# Fitting a helical minibinder to the RelE toxin

This site on RelE, the toxin of a bacterial addiction module, posed a problem of mixed chemistry. Nonpolar side chains that a partner could bury lay among lysines, an arginine and glutamates, whose charges need either water or a countercharge.

Target sequence: MENYKPYFAPEFLKQTEKHQHLKKILAKKVRLLCENPYANCKSELLVGELKGLRSARVTKSFRIIFTICEECRNRKFQNLVGCSNTICKEMDLKTTIFLTFGTHDMAYSKKPSIK

Starting minibinder, 94 residues: MSIEEFIKKVEEVAKKTEYKEEYDELIKLLKKYKKEYGDEIKEEDVLLALSEYQYLKMKFLKKNGKYSEKEVDKAIEDSLSSAIIFENLLKEDN

The two are predicted to dock like this:
Amino acid sequence: MENYKPYFAPEFLKQTEKHQHLKKILAKKVRLLCENPYANCKSELLVGELKGLRSARVTKSFRIIFTICEECRNRKFQNLVGCSNTICKEMDLKTTIFLTFGTHDMAYSKKPSIK
Amino acid sequence: MSIEEFIKKVEEVAKKTEYKEEYDELIKLLKKYKKEYGDEIKEEDVLLALSEYQYLKMKFLKKNGKYSEKEVDKAIEDSLSSAIIFENLLKEDN
Repeated sequence: MENYKPYFAPEFLKQTEKHQHLKKILAKKVRLLCENPYANCKSELLVGELKGLRSARVTKSFRIIFTICEECRNRKFQNLVGCSNTICKEMDLKTTIFLTFGTHDMAYSKKPSIK
Repeated sequence: MSIEEFIKKVEEVAKKTEYKEEYDELIKLLKKYKKEYGDEIKEEDVLLALSEYQYLKMKFLKKNGKYSEKEVDKAIEDSLSSAIIFENLLKEDN
């Protein structure tokens, strides 16, 4: 079975560097979201201003904000995450795009970006 | 910074890091990118190369037999650490 390819946005890496105590559990969640980004880690579609993006549970209080390239392309959410047509064409459809993570309030308060 | 300059920086980090194997694979992908797309590197190109490297690593671990979930998770943890280092290298030169 083919895994989804992980892509780590700079903000996701920044939060990982800031919260290094979570790196081990993040690695597990990254694996699971690359194995099945629709079913694993309580993946769910967001509503409101982040409509079209997904969240996944890291811990009780921490969430990953992510998207899936094939879903983003099909529903045309590229502008929401700043994905240009050039980047979108180069990115594999089976890519799980890790945009950011944080506590529930903090993770939803920032406009996500693939850059 | 040119992609050749960035590759040299990654090579220097590779000599000192416990993540040498990851860095060697990333260097191969960056050289492929230089050959295919030219000499100027963008942050997006590095992040795409990291994505491809991580994907290949996960496939390689599965191809070589049954690896425990802990072994795969450790490889991903190391890849996050190396990706943070690479992102910081990009910021340092900008």

The binder approached with two helices. Helix 3 lay mainly along the target's strand from K5 to F8, while helix 4 ran across target helices bearing L13, E17, A27 and R31. All structures and outcomes here were computed, and no affinity was measured. A script chose the swaps, and each variant was compared with the baseline, the best design up to that point. Swaps always refer to binder positions.

## L48M + V72M + I84L + E87Y

L48M + V72M + I84L + E87Y was predicted to stabilize the complex and became the baseline. On helix 3, M48 kept leucine's contact with target Y7 and also reached target E90 and M91. On helix 4, M72 still lay against target R31, and Y87 replaced a carboxylate with a ring beside target P10, plausibly a better match for proline. L84 gave up target T16, and binder N88 lost its hydrogen bond to target E17. No single swap could be credited.

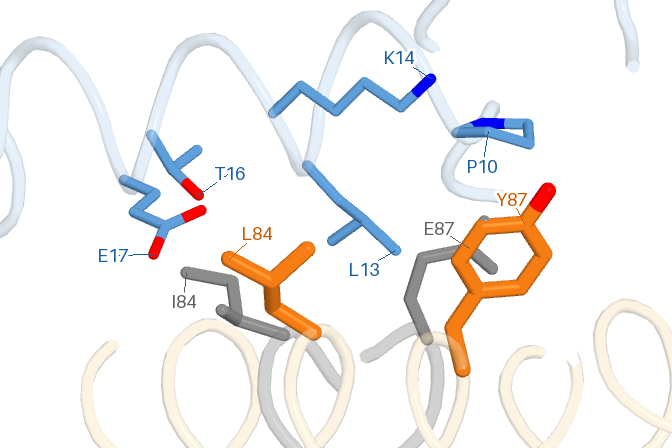
I84L and E87Y near target P10, L13 and E17, with old side chains gray, new ones orange and target residues blue. These views use one predicted model apiece and draw its polar contacts as dashes; the text counts only contacts that most of the models share.

## Q54F + E69D + L80Y + S81Q

Q54F + E69D + L80Y + S81Q scored far below the baseline, and the binder shifted on the target. F54 lost glutamine's contacts with target P6 and F8, and Q81 lost serine's hydrogen bond to target K23, although D69 preserved the salt bridge to target R31. Y80 reached beyond target F8 to T16, L26 and A27, so its bulk may have displaced helix 4.

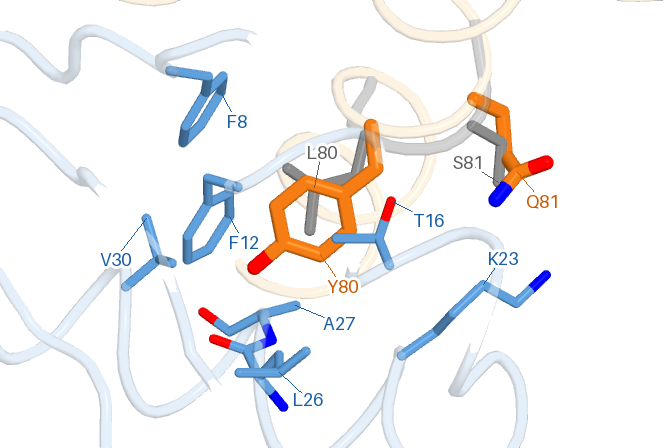
L80Y and S81Q with target F8, T16, K23, L26 and A27.

## S51P + D73E + Y87E

S51P + D73E + Y87E ranked far lower, with no reliable placement of the binder. Binder S51 had hydrogen-bonded to the backbone of target P6, D73 had paired with target R31, and Y87 had covered target P10. Proline was a natural suspect, since it removes the hydroxyl and strains a helix.

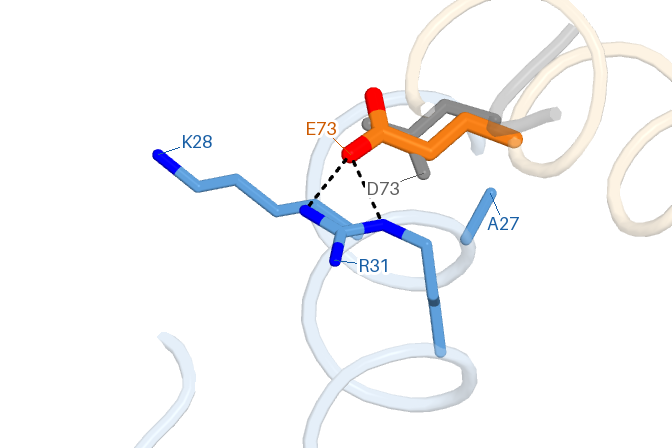
D73E beside target A27, K28 and R31.

## Y55L + D73E

Y55L + D73E was inferior by the score. Binder Y55 had spanned target Y4, K5 and P6, whereas leucine touched only K5, and binder M48, M58 and K62 also lost contacts. E73 retained the salt bridge to target R31 and added A27, so the visible losses lay along helix 3, though either swap could have caused them.

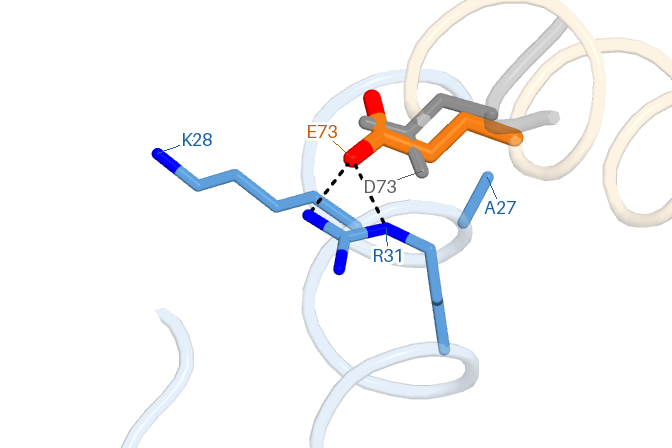
D73E with target A27, K28 and R31.

## K62H + L80R

K62H + L80R was predicted to destabilize the complex severely, and the binding geometry became uncertain. Binder K62 had hydrogen-bonded to target N3, and L80 had rested on target F8. Burying arginine's charge by that ring, on a face already rich in lysines, would probably be costly, but the histidine may have contributed too.

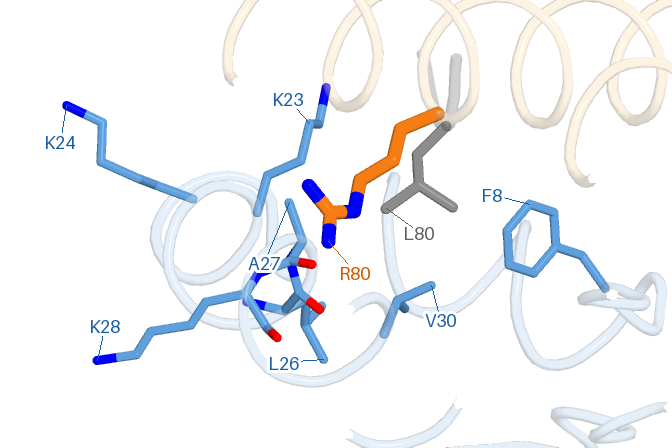
L80R near target F8, K23 and A27, with the variant laid onto the earlier design's pose.

## Y33V + E44Y

Y33V + E44Y was computed to be unfavorable. Tyrosine at 44, on helix 3, kept contact with target I87 but could not form glutamate's salt bridge to target K115. On helix 2, V33 lost a marginal contact with target E90. Binder D45 and E52 also came close to target E90 and D92, respectively, suggesting some repulsion between acids.

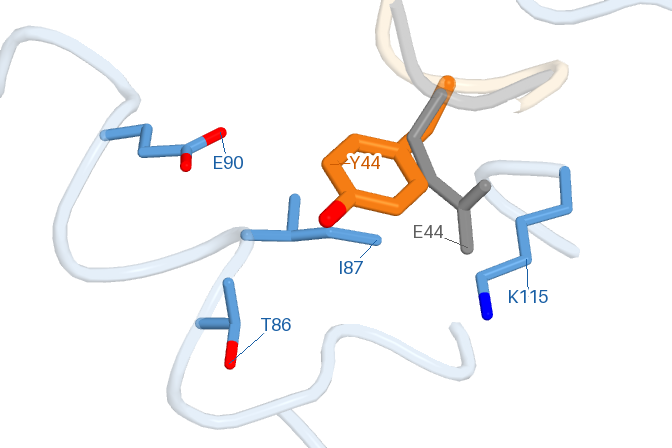
E44Y with target I87, E90 and K115.

## E44Q + A83R

E44Q + A83R scored below the baseline. Q44 exchanged the salt bridge to target K115 for a hydrogen bond to target Y7. On helix 4, A83 had touched only target L13; arginine extended to F8 as well, bringing a charge to a nonpolar patch. Binder Q54 lost its own contact with that phenylalanine.

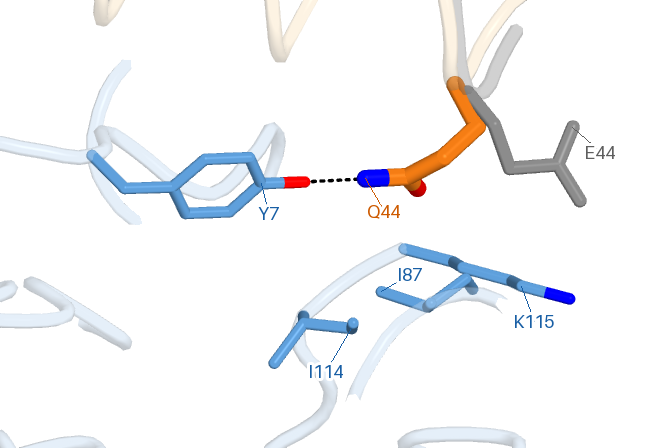
E44Q with target Y7, I87 and K115.

## E44Q + A83G

E44Q + A83G ranked about level with the baseline, which was retained. Q44 again bonded to target Y7, G83 lost target L13, and binder Y67 gained a hydrogen bond to target E35. Since this variant differed from the preceding one only at 83, arginine appeared to be the liability there. Binder Q54 lost target F8 in both, so that loss did not explain the difference.

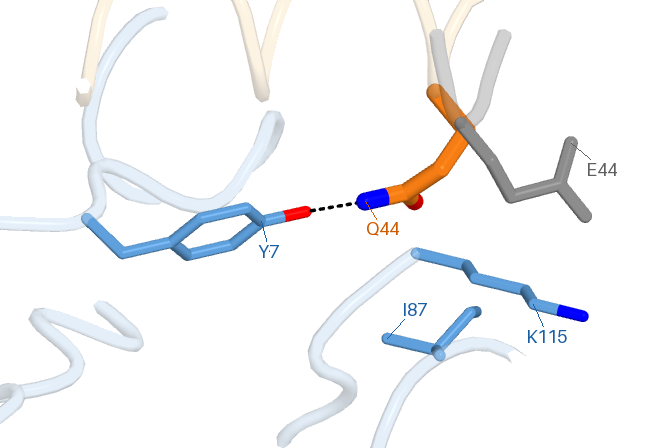
E44Q beside target Y7, I87 and K115.

## Y23K

Y23K was superior by the score and was carried forward. Neither tyrosine nor lysine at this helix 2 position made a steady contact with the target, so the contacts did not explain the gain. An effect on the binder's own fold or surface was possible.

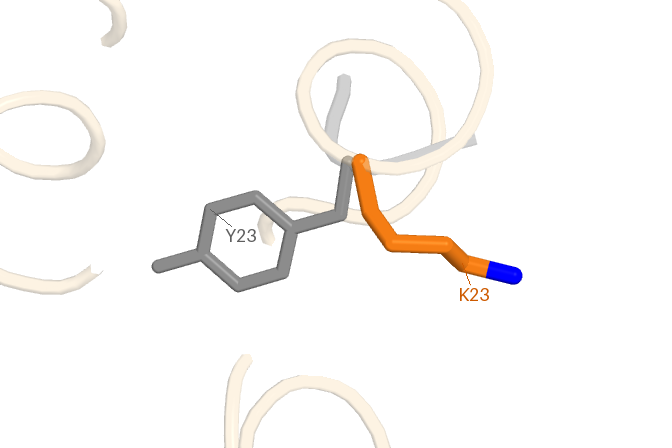
Y23K, with no target residue close enough to be drawn.

## E44Q + I76F + L84I

E44Q + I76F + L84I left the score essentially unchanged and was not adopted. F76 occupied the same patch as isoleucine, formed by target A27, V30 and R31, suggesting room for a larger hydrophobe. I84 regained target T16, and binder N88 recovered its hydrogen bond to target E17. Q44 stayed against target I87, while binder M58 lost target P6.

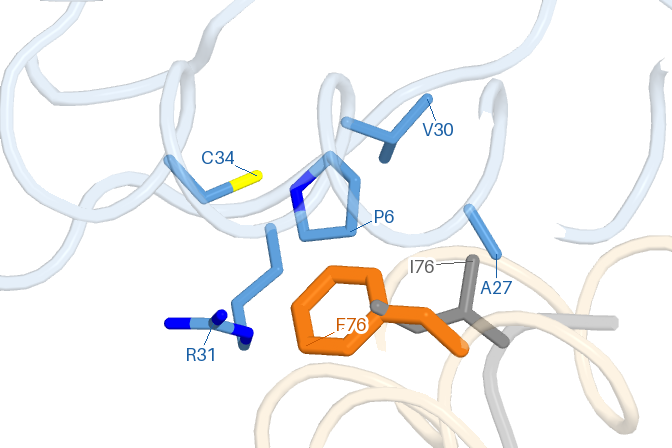
I76F with target A27, V30 and R31.

## E52R + Y55A

E52R + Y55A ranked lower. Reversing the charge at 52 removed a salt bridge to target K5, and arginine bonded instead to the backbone of target E90. A55 still touched K5 but no longer covered target Y4 and P6. Both swaps thinned helix 3's contact with the same stretch, so their costs could not be separated.

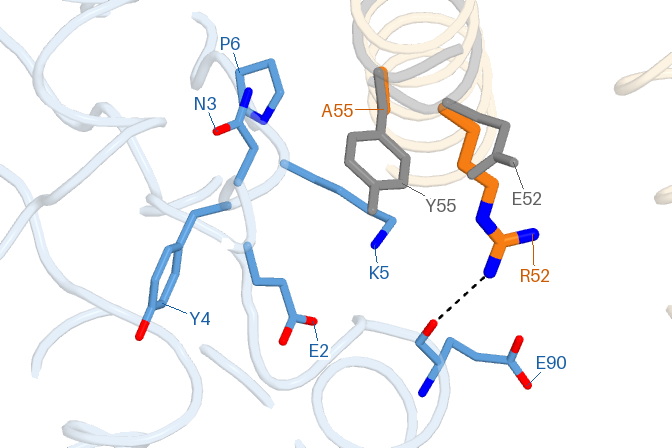
Y55A and E52R with target Y4, K5, P6 and E90.

## I76N

I76N on its own was computed to be strongly unfavorable. Isoleucine, in the middle of helix 4's binding face, had nestled against target A27, V30 and R31. Asparagine kept only A27, making a hydrogen bond to its backbone. That bond evidently did not repay the lost packing and the cost of taking an amide out of water. With phenylalanine tolerated earlier, the position seemed to need nonpolar bulk more than one exact shape.

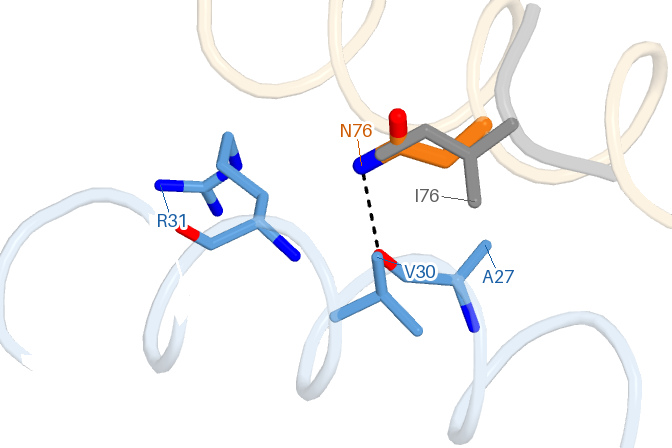
I76N against target A27, V30 and R31.

## E44W + M58L

E44W + M58L was predicted to destabilize the complex. W44 added target E90 to its contact with I87, while binder M48 lost E90. On helix 3, M58 had reached target P6 and C34, but leucine held neither. A branched side chain probably lacked the reach of flexible methionine, although the tryptophan confounded the comparison.

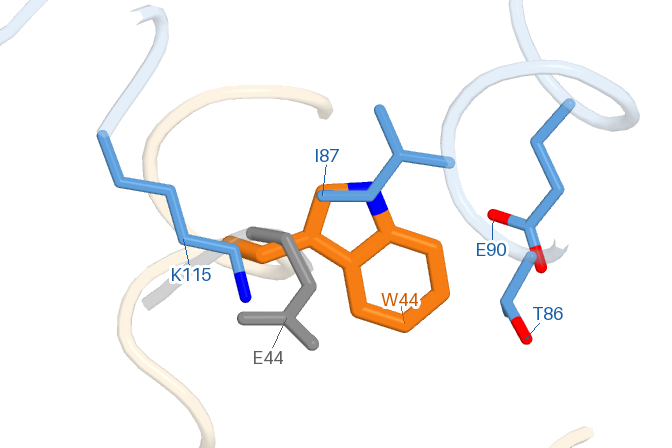
E44W with target I87, E90 and K115.

## Y37K + L84I

Y37K + L84I scored above the baseline and replaced it. On helix 2, lysine turned a hydrogen bond with target E90 into a salt bridge. I84 again added target T16 to L13 and E17, with binder N88 bonding to E17. Because L84I had already appeared in a neutral variant, the new ion pair was the likelier source of the gain, though neither swap was tested alone.

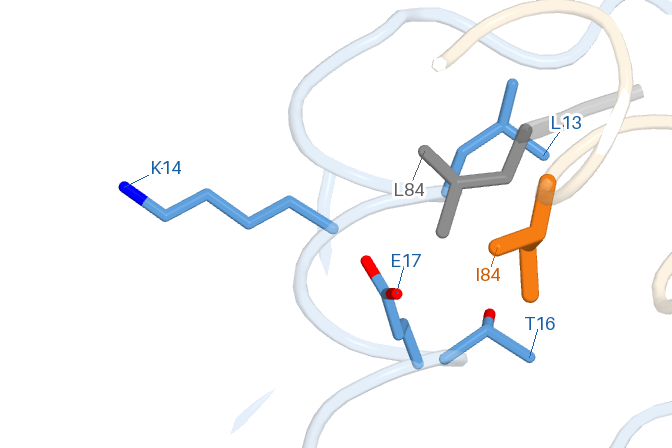
L84I with target L13, T16 and E17.

## E44D + S51P + Y67R + I84Y

E44D + S51P + Y67R + I84Y was markedly inferior by the score. P51 sat against target P6 and Y7 without serine's backbone hydrogen bond, and Y84 traded target T16 for K14. R67, in a binder loop, lost faint contacts with target R31 and E35. D44 formed a salt bridge to target K115, but that did not rescue the variant. Proline had now featured in two large drops.

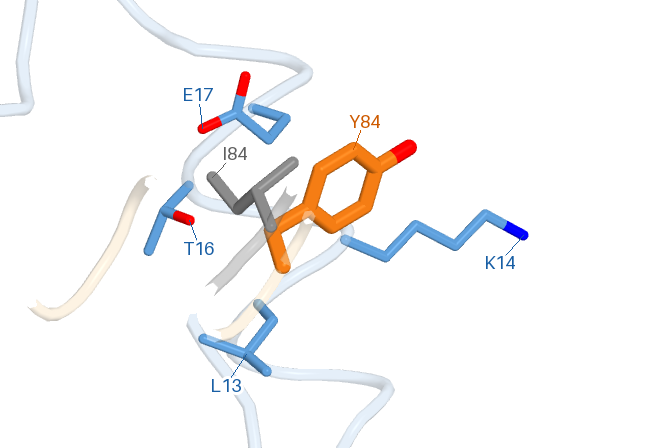
I84Y with target L13, K14, T16 and E17.

## S51K + E69Y + Y87E

S51K + E69Y + Y87E ranked much lower, and the binder moved. K51 lost the hydrogen bond to target P6, Y69 lost the salt bridge to target R31, and E87 kept target P10 but not L13. Binder K37 also parted from target E90. A long, charged side chain where serine had fitted close to the strand may have forced the shift.

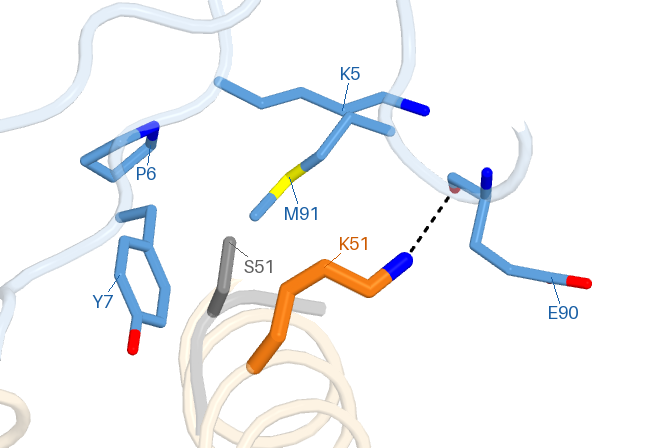
S51K with target P6, Y7 and M91.

## Y53K + S79A + L90F

Y53K + S79A + L90F was computed to be favorable and became the baseline. None of the new side chains, K53 on helix 3 or A79 and F90 on helix 4, steadily touched the target; S79 had only grazed target F8. Elsewhere, binder K62 gained a hydrogen bond to the backbone of target M1 and binder L80 reached target T16, though binder E52 neared the like-charged target D92. The benefit was presumably indirect, perhaps from alanine's helix preference or better internal packing.

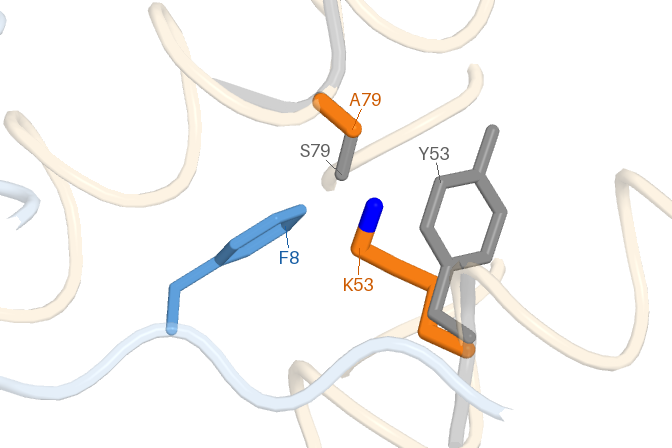
S79A and Y53K, with target F8.

## Y55S + D73N + I84Y

Y55S + D73N + I84Y scored about the same as the baseline, which stayed in place. S55 lost target Y4 and P6, N73 replaced the salt bridge to target R31 with a hydrogen bond, and Y84 again exchanged target T16 for K14. Relief of the close approach between binder E52 and target D92 may have offset these losses. Neither the ring at 55 nor the charge at 73 was therefore indispensable.

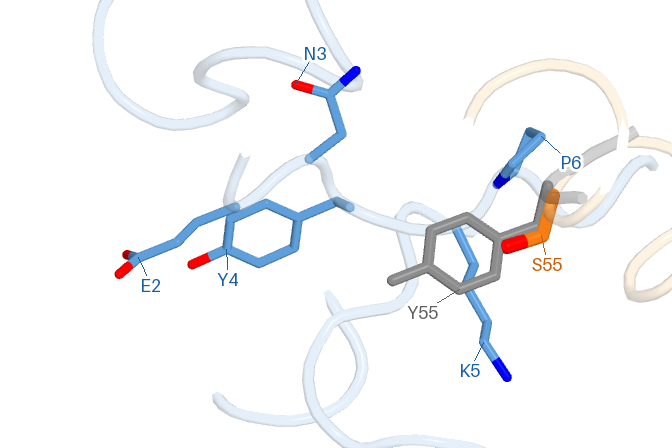
Y55S with target Y4, K5 and P6.

## M58V

M58V alone ranked lower than the baseline. Methionine had bridged target N3, P6 and C34, whereas valine merely brushed N3. Binder E44 lost its salt bridge to target K115 and binder K62 its bond to target M1, although binder S51 gained a hydrogen bond to the backbone of target F8. As with leucine, a shorter, branched side chain seemed unable to span the gap.

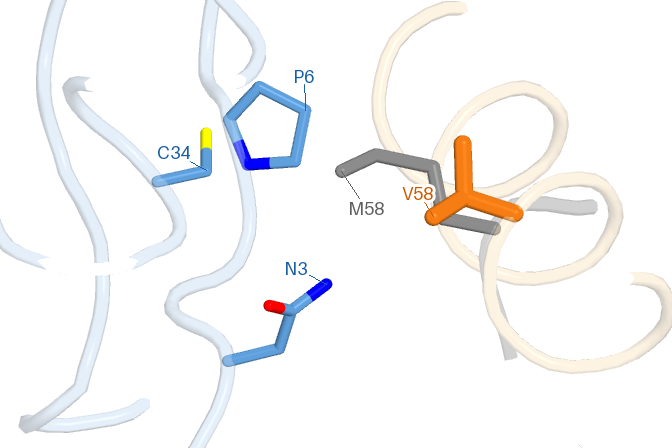
M58V with target N3, P6 and C34.

## The final design

The best design came from the Y53K + S79A + L90F variant. It ranked far higher than the start, with a confidently predicted interface, and carried Y23K + Y37K + L48M + Y53K + V72M + S79A + E87Y + L90F. Position 84 had returned to isoleucine.

Final sequence: MSIEEFIKKVEEVAKKTEYKEEKDELIKLLKKYKKEKGDEIKEEDVLMALSEKQYLKMKFLKKNGKYSEKEMDKAIEDALSSAIIFYNLFKEDN

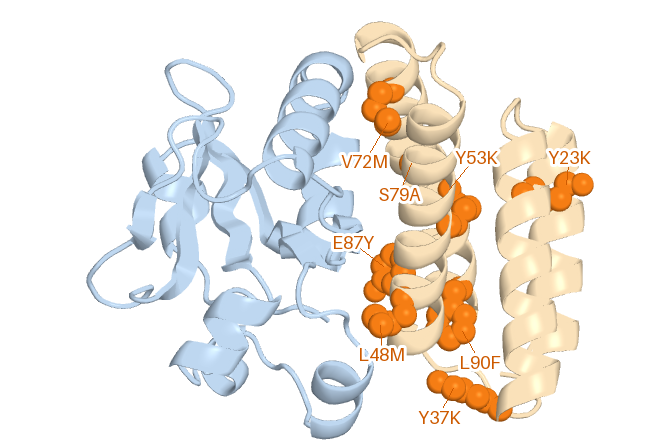
The final complex, with the target pale blue, the binder pale orange and side chains differing from the start as orange spheres.

## What this target wants from a binder

The predictions favored a nonpolar center. The clearest evidence, from single swaps, supported a substantial hydrophobe at binder 76, against target A27, V30 and R31, and a long, flexible methionine at 58, reaching target P6 and C34. Combined swaps less directly supported leucine at 80 on target F8, a small residue at 83 by target L13, tyrosine at 87 over target P10, and serine at 51 bonding to the strand's backbone.

Around that center, the favored design matched charges, pairing binder K37 with target E90, E52 with target K5, and E69 and D73 with target R31. The edges allowed some latitude, as Q44, S55 and N73 each appeared in variants that held their rank. Positions away from the interface also mattered to the score.

The predictions argued against asparagine at 76, short branched residues at 58, arginine at 83 and, with less certainty, arginine or tyrosine at 80, proline or lysine at 51, glutamate at 87 and aromatics at 44. Whether any of these designs binds RelE remains for experiment to show.